# Substitutions in a minibinder against an N-acetyltransferase domain-containing protein

The target was an N-acetyltransferase domain-containing protein.

Target sequence: MTGLSFRTAVAADLPRVVALIADDAIARSRTGEVGPPHEAAFASIDADPHNELVVVELDGEVVGTMQLTVIPGISRNGASRLLVEAVRVDRRLRGQGVGRAMMAWAHAWGVARGCTLAQLTSDKQRADAHRFYRSIGYEQSHEGFKRPLPPR

Starting binder sequence: MATKAPRVRALADYIKELVSNDPDFDLDPDLEDALMAVAEQLMQTFKDDPEAREMLKNFKPNIQELFQEARRRHRGGRGSGGSSAAAAFRLLA

All structures and outcomes here were computed, with binding predicted from a model's assessment of the interface and never measured.

## Asp33Ser

Replacing Asp33 in the binder's second helix with serine left predicted binding essentially unchanged, and the substitution was not kept. The aspartate had formed a hydrogen bond to the backbone of target Gly3. The variant could not be placed reliably on the target, so whether the shorter serine made a similar bond remained unknown.

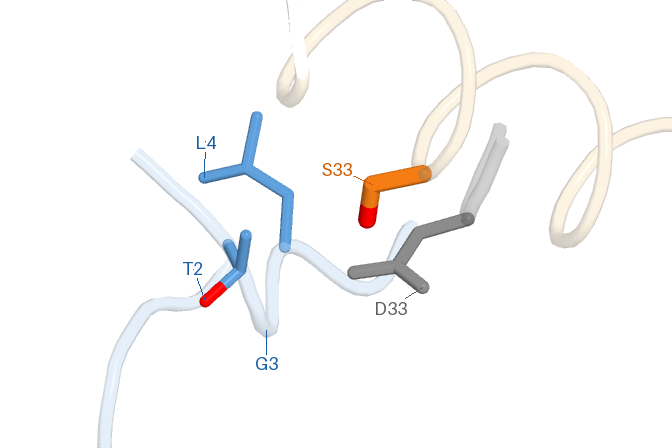
Asp33Ser beside target Thr2, Gly3 and Leu4, with the old side chain in gray, the new one in orange and the target's residues in blue. Each close-up shows one of several predicted models, with close polar atoms joined by dashes; the discussion ignores those that don't recur across predictions.

## Leu11Tyr

The modelled interaction got weaker with Leu11Tyr, in the binder's first helix. Leucine had rested against Ala108 and Val111, small nonpolar residues on a target helix. No dependable pose emerged for tyrosine, whose long ring and polar hydroxyl may have suited that surface less well.

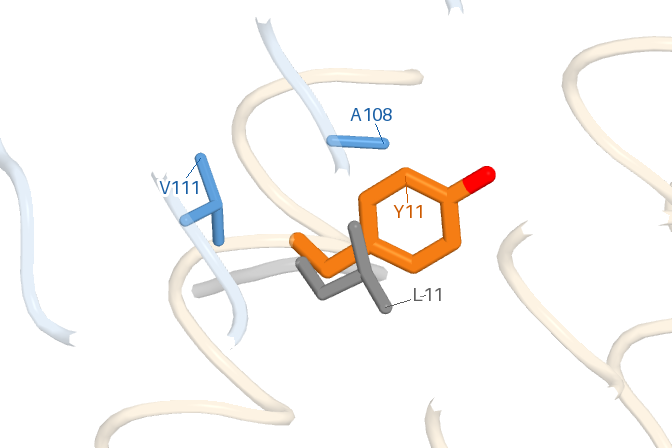
Leu11Tyr with target Ala108 and Val111.

## Ala10Leu

Ala10Leu, at the neighboring binder position, was predicted to weaken binding. Alanine had only grazed target Val111. Leucine offered more hydrophobic surface, but the variant's placement was uncertain, and the edge of the interface may have had little room for it.

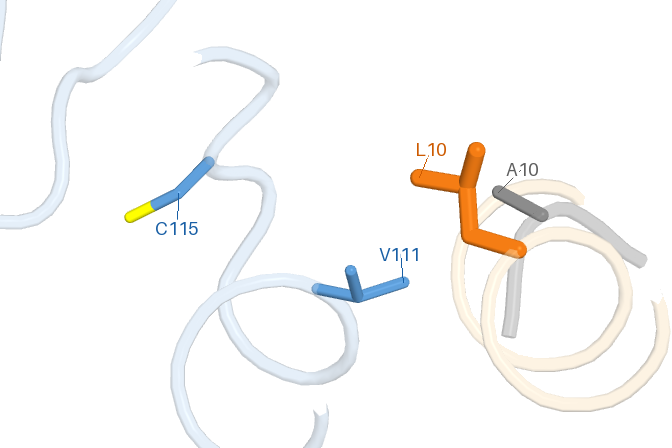
Ala10Leu, laid onto the earlier design's pose, with target Val111 and Cys115.

## Ala37Ser

With Ala37Ser in the binder's second helix, the modelled interaction became much stronger. Alanine had made only marginal contact with target Trp105. Serine hydrogen-bonded to that tryptophan and to the backbone of target Phe6, and also packed against Phe6. Elsewhere, binder Gln41 gained a hydrogen bond to target Glu52, while binder Leu11 lost contact with target Val111.

A hydroxyl can both donate and accept hydrogen bonds while adding little bulk. Here it linked a target strand and a target helix, which probably accounted for the gain. This variant became the parent sequence.

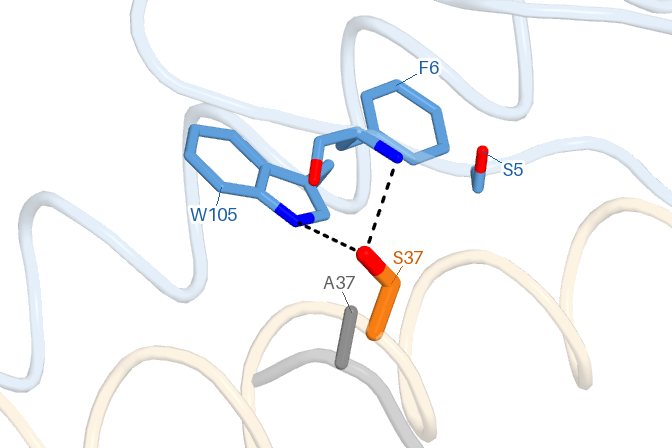
Ala37Ser with target Ser5, Phe6 and Trp105.

## Ala34Pro

Ala34Pro proved far inferior to the parent sequence by the score. The binder's alanine had nestled against target Phe6, Ala101 and Trp105, a nonpolar setting suited to a methyl group. The proline variant had no reliable pose. Proline lacks the amide hydrogen needed for regular helical bonding, so it may have distorted the second helix just where it met the target.

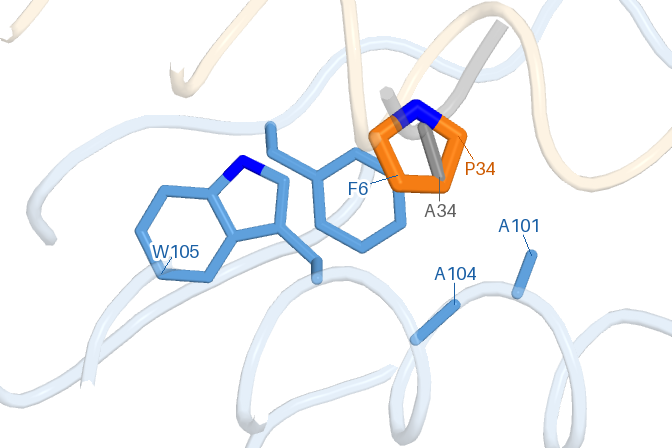
Ala34Pro with target Phe6, Ala101, Ala104 and Trp105.

## Leu11Gln

Predicted binding fell sharply with Leu11Gln. In the parent sequence, the binder's leucine packed against target Ala108, whereas the glutamine variant could not be positioned with confidence. Burying an amide without hydrogen-bond partners is costly. Together with the tyrosine result, this suggested that the site preferred a purely aliphatic side chain.

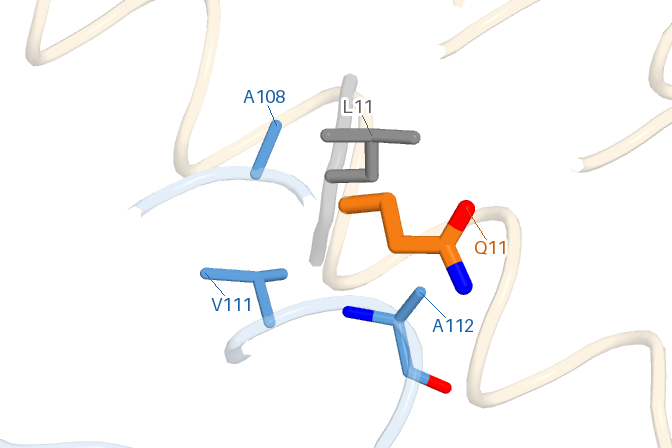
Leu11Gln with target Ala108, Val111 and Ala112.

## Gln41Trp

Gln41Trp, in the binder's second helix, made the modelled interaction weaker. Glutamine had hydrogen-bonded to target Glu52 and lain against target Trp105. Tryptophan kept the Trp105 contact and spread onto target Trp109, Ala112 and Arg113, but lost the hydrogen bond. Binder Asp33 also gained packing against target Gly3, while binder Ala34 lost its contact with Trp105.

The broader footprint apparently did not repay the loss of the polar bond and the disturbed fit farther along the helix.

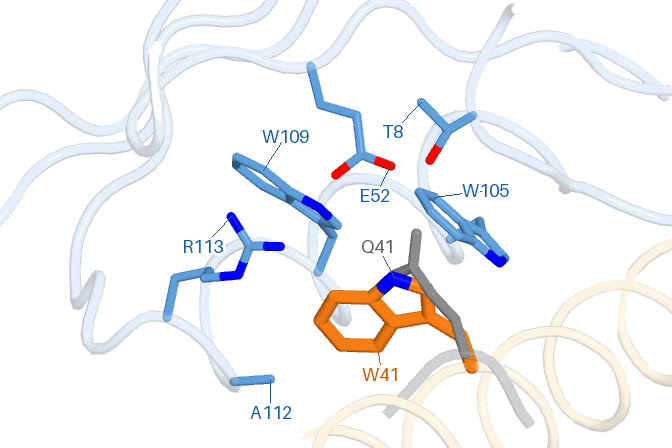
Gln41Trp with target Glu52, Trp105, Trp109, Ala112 and Arg113.

## Tyr14His

Exchanging Tyr14 for histidine in the binder's first helix was predicted to weaken binding greatly. Tyrosine had hydrogen-bonded to target His107 and packed against His107, Ala108 and Val111. The variant yielded no trustworthy pose. Histidine is also aromatic and can form hydrogen bonds, but it is shorter and more polar, and probably could not reproduce both roles.

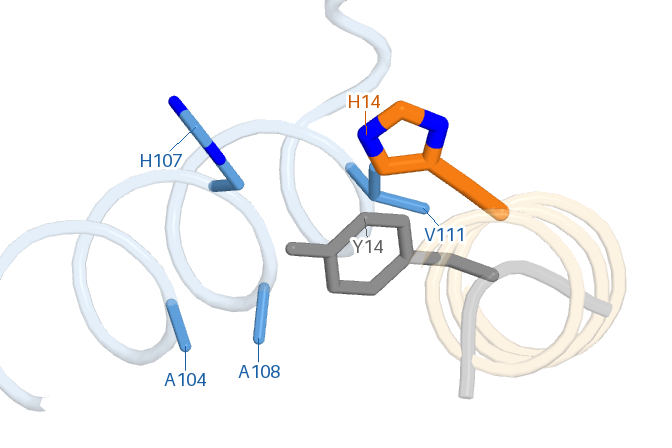
Tyr14His, laid onto the earlier design's pose, with target Ala104, His107, Ala108 and Val111.

## Asp30Ala

Asp30Ala, near the start of the binder's second helix, was predicted to strengthen binding. In the parent sequence, aspartate lay against target Met1 and Leu4, without the backbone hydrogen bonds it had made in the starting design. Alanine kept only the Met1 contact, and binder Asp33 gained packing against target Gly3.

A carboxylate is costly to strip of water beside nonpolar side chains, so removing it may have helped this end of the helix settle against the target's N-terminal loop. The substitution joined Ala37Ser in the parent sequence.

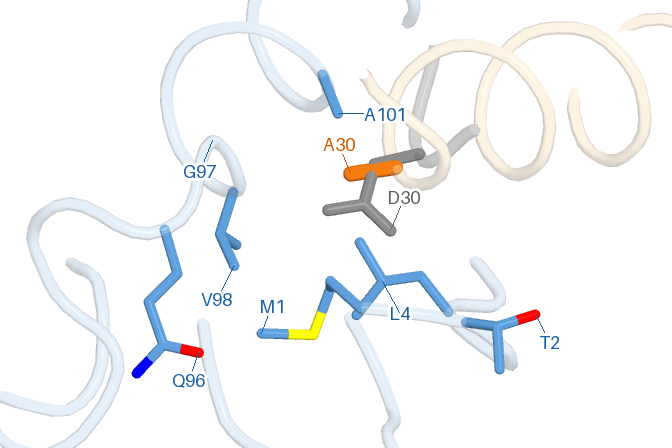
Asp30Ala with target Met1, Thr2, Leu4, Gln96, Gly97, Val98 and Ala101.

## Pro29Lys and Gln41Met

The variant combining Pro29Lys and Gln41Met, both in the binder's second helix, was inferior by the score. Proline had packed against target Met1, which lysine scarcely reached. Methionine retained glutamine's contact with target Trp105 and added Trp109.

Other contacts shifted too. Binder Arg7 traded packing on target Ala112 for a hydrogen bond to its backbone, and binder Leu11 regained target Val111. Binder Tyr14 and Leu42 lost contact with target Ala108 and Ala112, respectively. Neither substitution could be blamed separately, although added hydrophobic contact at position 41 again came without a predicted benefit.

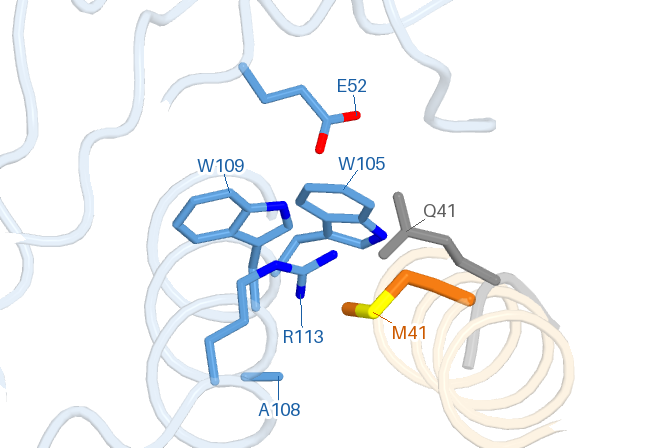
Gln41Met with target Glu52, Trp105, Ala108, Trp109 and Arg113.

## Leu11Gln with Asp30Ala present

Introduced into the parent sequence that now carried Ala30, Leu11Gln again made the modelled interaction much weaker. The binder's leucine had still been touching target Ala108, and the glutamine variant again lacked a credible pose. The repetition supported the inference that this position needed a nonpolar side chain.

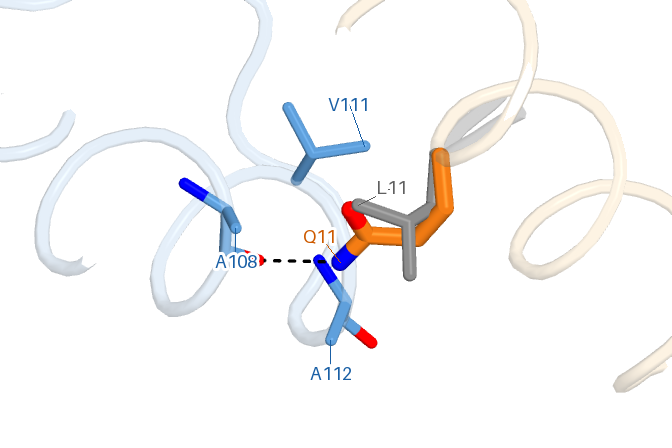
Leu11Gln with target Ala108, Val111 and Ala112.

## Leu56Val and Ser80Asn

Together, Leu56Val in the binder's third helix and Ser80Asn in a binder loop gave a variant that was superior by the score. Neither position touched the target consistently, before or after substitution.

The contacts changed elsewhere. Binder Leu11 regained target Val111, binder Asp28 formed a salt bridge with target Arg100, and binder Gln41 hydrogen-bonded to the backbone of target Phe6. Meanwhile, Gln41 lost its packing on target Trp105, and binder Leu42 left target Ala112. An indirect adjustment of the fold was plausible, but the contacts did not show how it arose or which substitution mattered. Both were carried into the parent sequence.

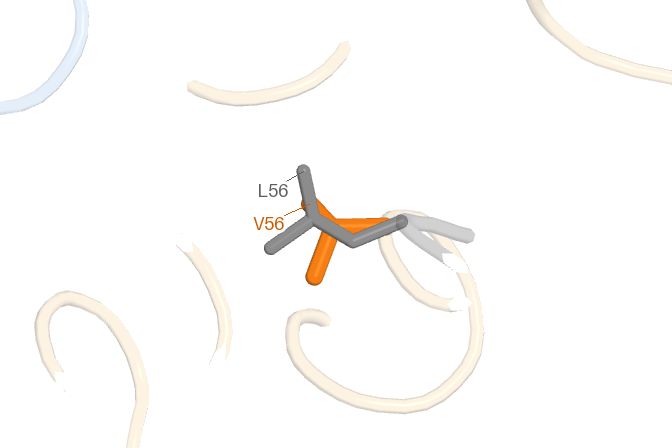
Leu56Val, with no target residue close enough to be drawn.

## Ala10Arg

A large loss of predicted binding followed Ala10Arg. Where the binder's alanine had just brushed target Val111, arginine packed against it and hydrogen-bonded to the backbone of target Cys115. Binder Gln41 also regained target Trp105. However, binder Tyr14 lost target Ala108, binder Ala30 lost target Met1, and the salt bridge from binder Asp28 to target Arg100 disappeared.

The long side chain may have secured local contacts by shifting the binder away from others. Since leucine had also fared poorly, position 10 seemed to favor a small residue.

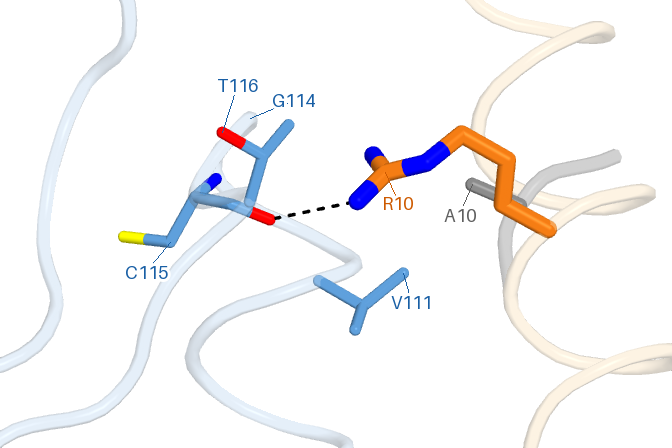
Ala10Arg with target Val111, Gly114, Cys115 and Thr116.

## Phe46Leu

The modelled interaction got far weaker with Phe46Leu, in the binder's second helix. Phenylalanine had packed against target Ala112, and no reliable pose was found with leucine. Hydrophobicity alone appeared insufficient: the larger, flat ring may have been needed to reach the alanine or to support the binder's own helical packing.

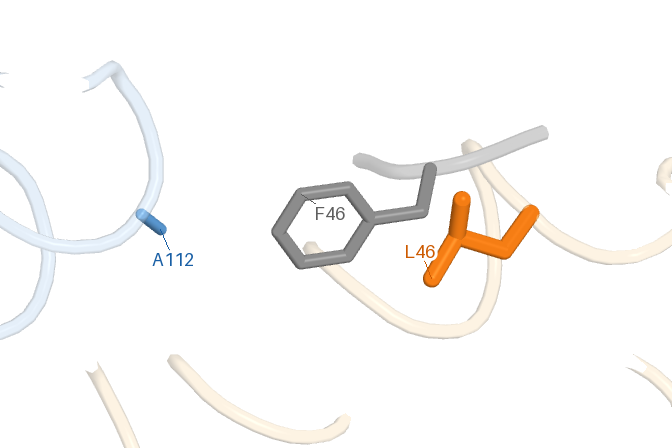
Phe46Leu with target Ala112.

## Thr45Met

By the score, Thr45Met was markedly inferior to the parent sequence. Threonine, in the binder's second helix, had only skimmed target Ala112 and Arg113, whereas methionine packed against both. Binder Gln41 regained target Trp105, and binder Arg7 acquired a hydrogen bond to the Ala112 backbone. Yet Arg7 lost its packing on target Ala112 and Gly114, and binder Tyr14 lost target Ala108. The longer side chain may have crowded this end of the target helix and displaced the binder's first helix.

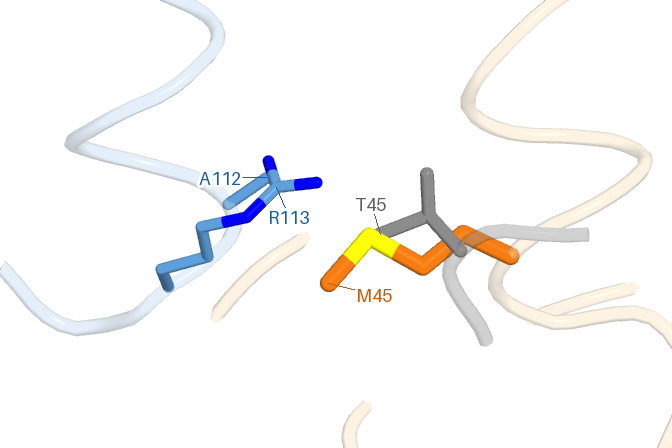
Thr45Met with target Ala112 and Arg113.

## What the predictions favor for this target

The best design carried Asp30Ala, Ala37Ser, Leu56Val and Ser80Asn. It was predicted to bind far more strongly than the starting design, with a confidently modelled interface.

Final binder sequence: MATKAPRVRALADYIKELVSNDPDFDLDPALEDALMSVAEQLMQTFKDDPEAREMVKNFKPNIQELFQEARRRHRGGRGNGGSSAAAAFRLLA

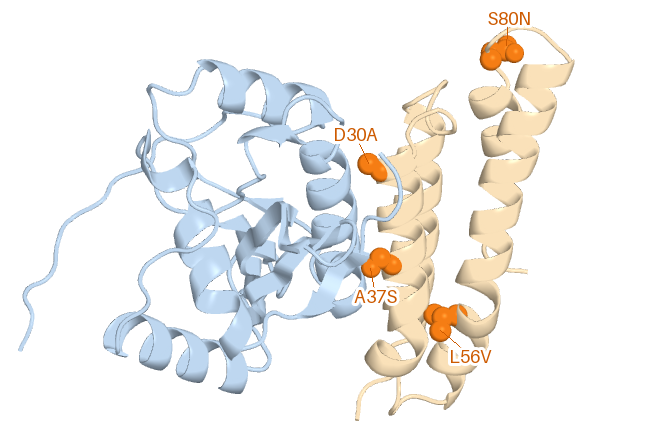
The final complex, with the target in pale blue, the binder in pale orange and the side chains that differ from the start as orange spheres.

The predictions favored a binder that covered the target helix from Arg100 to Arg113 while engaging the neighboring N-terminal loop and strand. On the binder's first helix, this meant an aliphatic Leu11 against target Ala108 and Val111, and a Tyr14 able both to pack and to hydrogen-bond at target His107. On its second helix, the favored residues were small, uncharged Ala30 at target Met1, compact Ala34 against target Phe6 and Ala101, and aromatic Phe46 at target Ala112. The clearest predicted gain came from the small hydroxyl of Ser37, bridging the target's Phe6 backbone and Trp105. Polar Gln41, which finally bonded to that same backbone, was preferred over tryptophan.

Other contacts were present, though their importance was not established. Binder Asp22 and Asp28 paired with target Arg100, binder Arg7 lay along target Ala112 to Gly114, and binder Val38 packed against target Trp105 and Ala108. Binder Pro29 and Asp33 met the target's N-terminal loop, although serine at 33 had made little predicted difference.

The predictions disfavored tyrosine or glutamine at binder position 11, proline at 34, the smaller replacements tried at 14 and 46, and added bulk at 10, 41 and 45. Larger side chains at those last positions often made new contacts while established ones were lost, so preserving the fit across both helices appeared to matter more than extending it at any one site.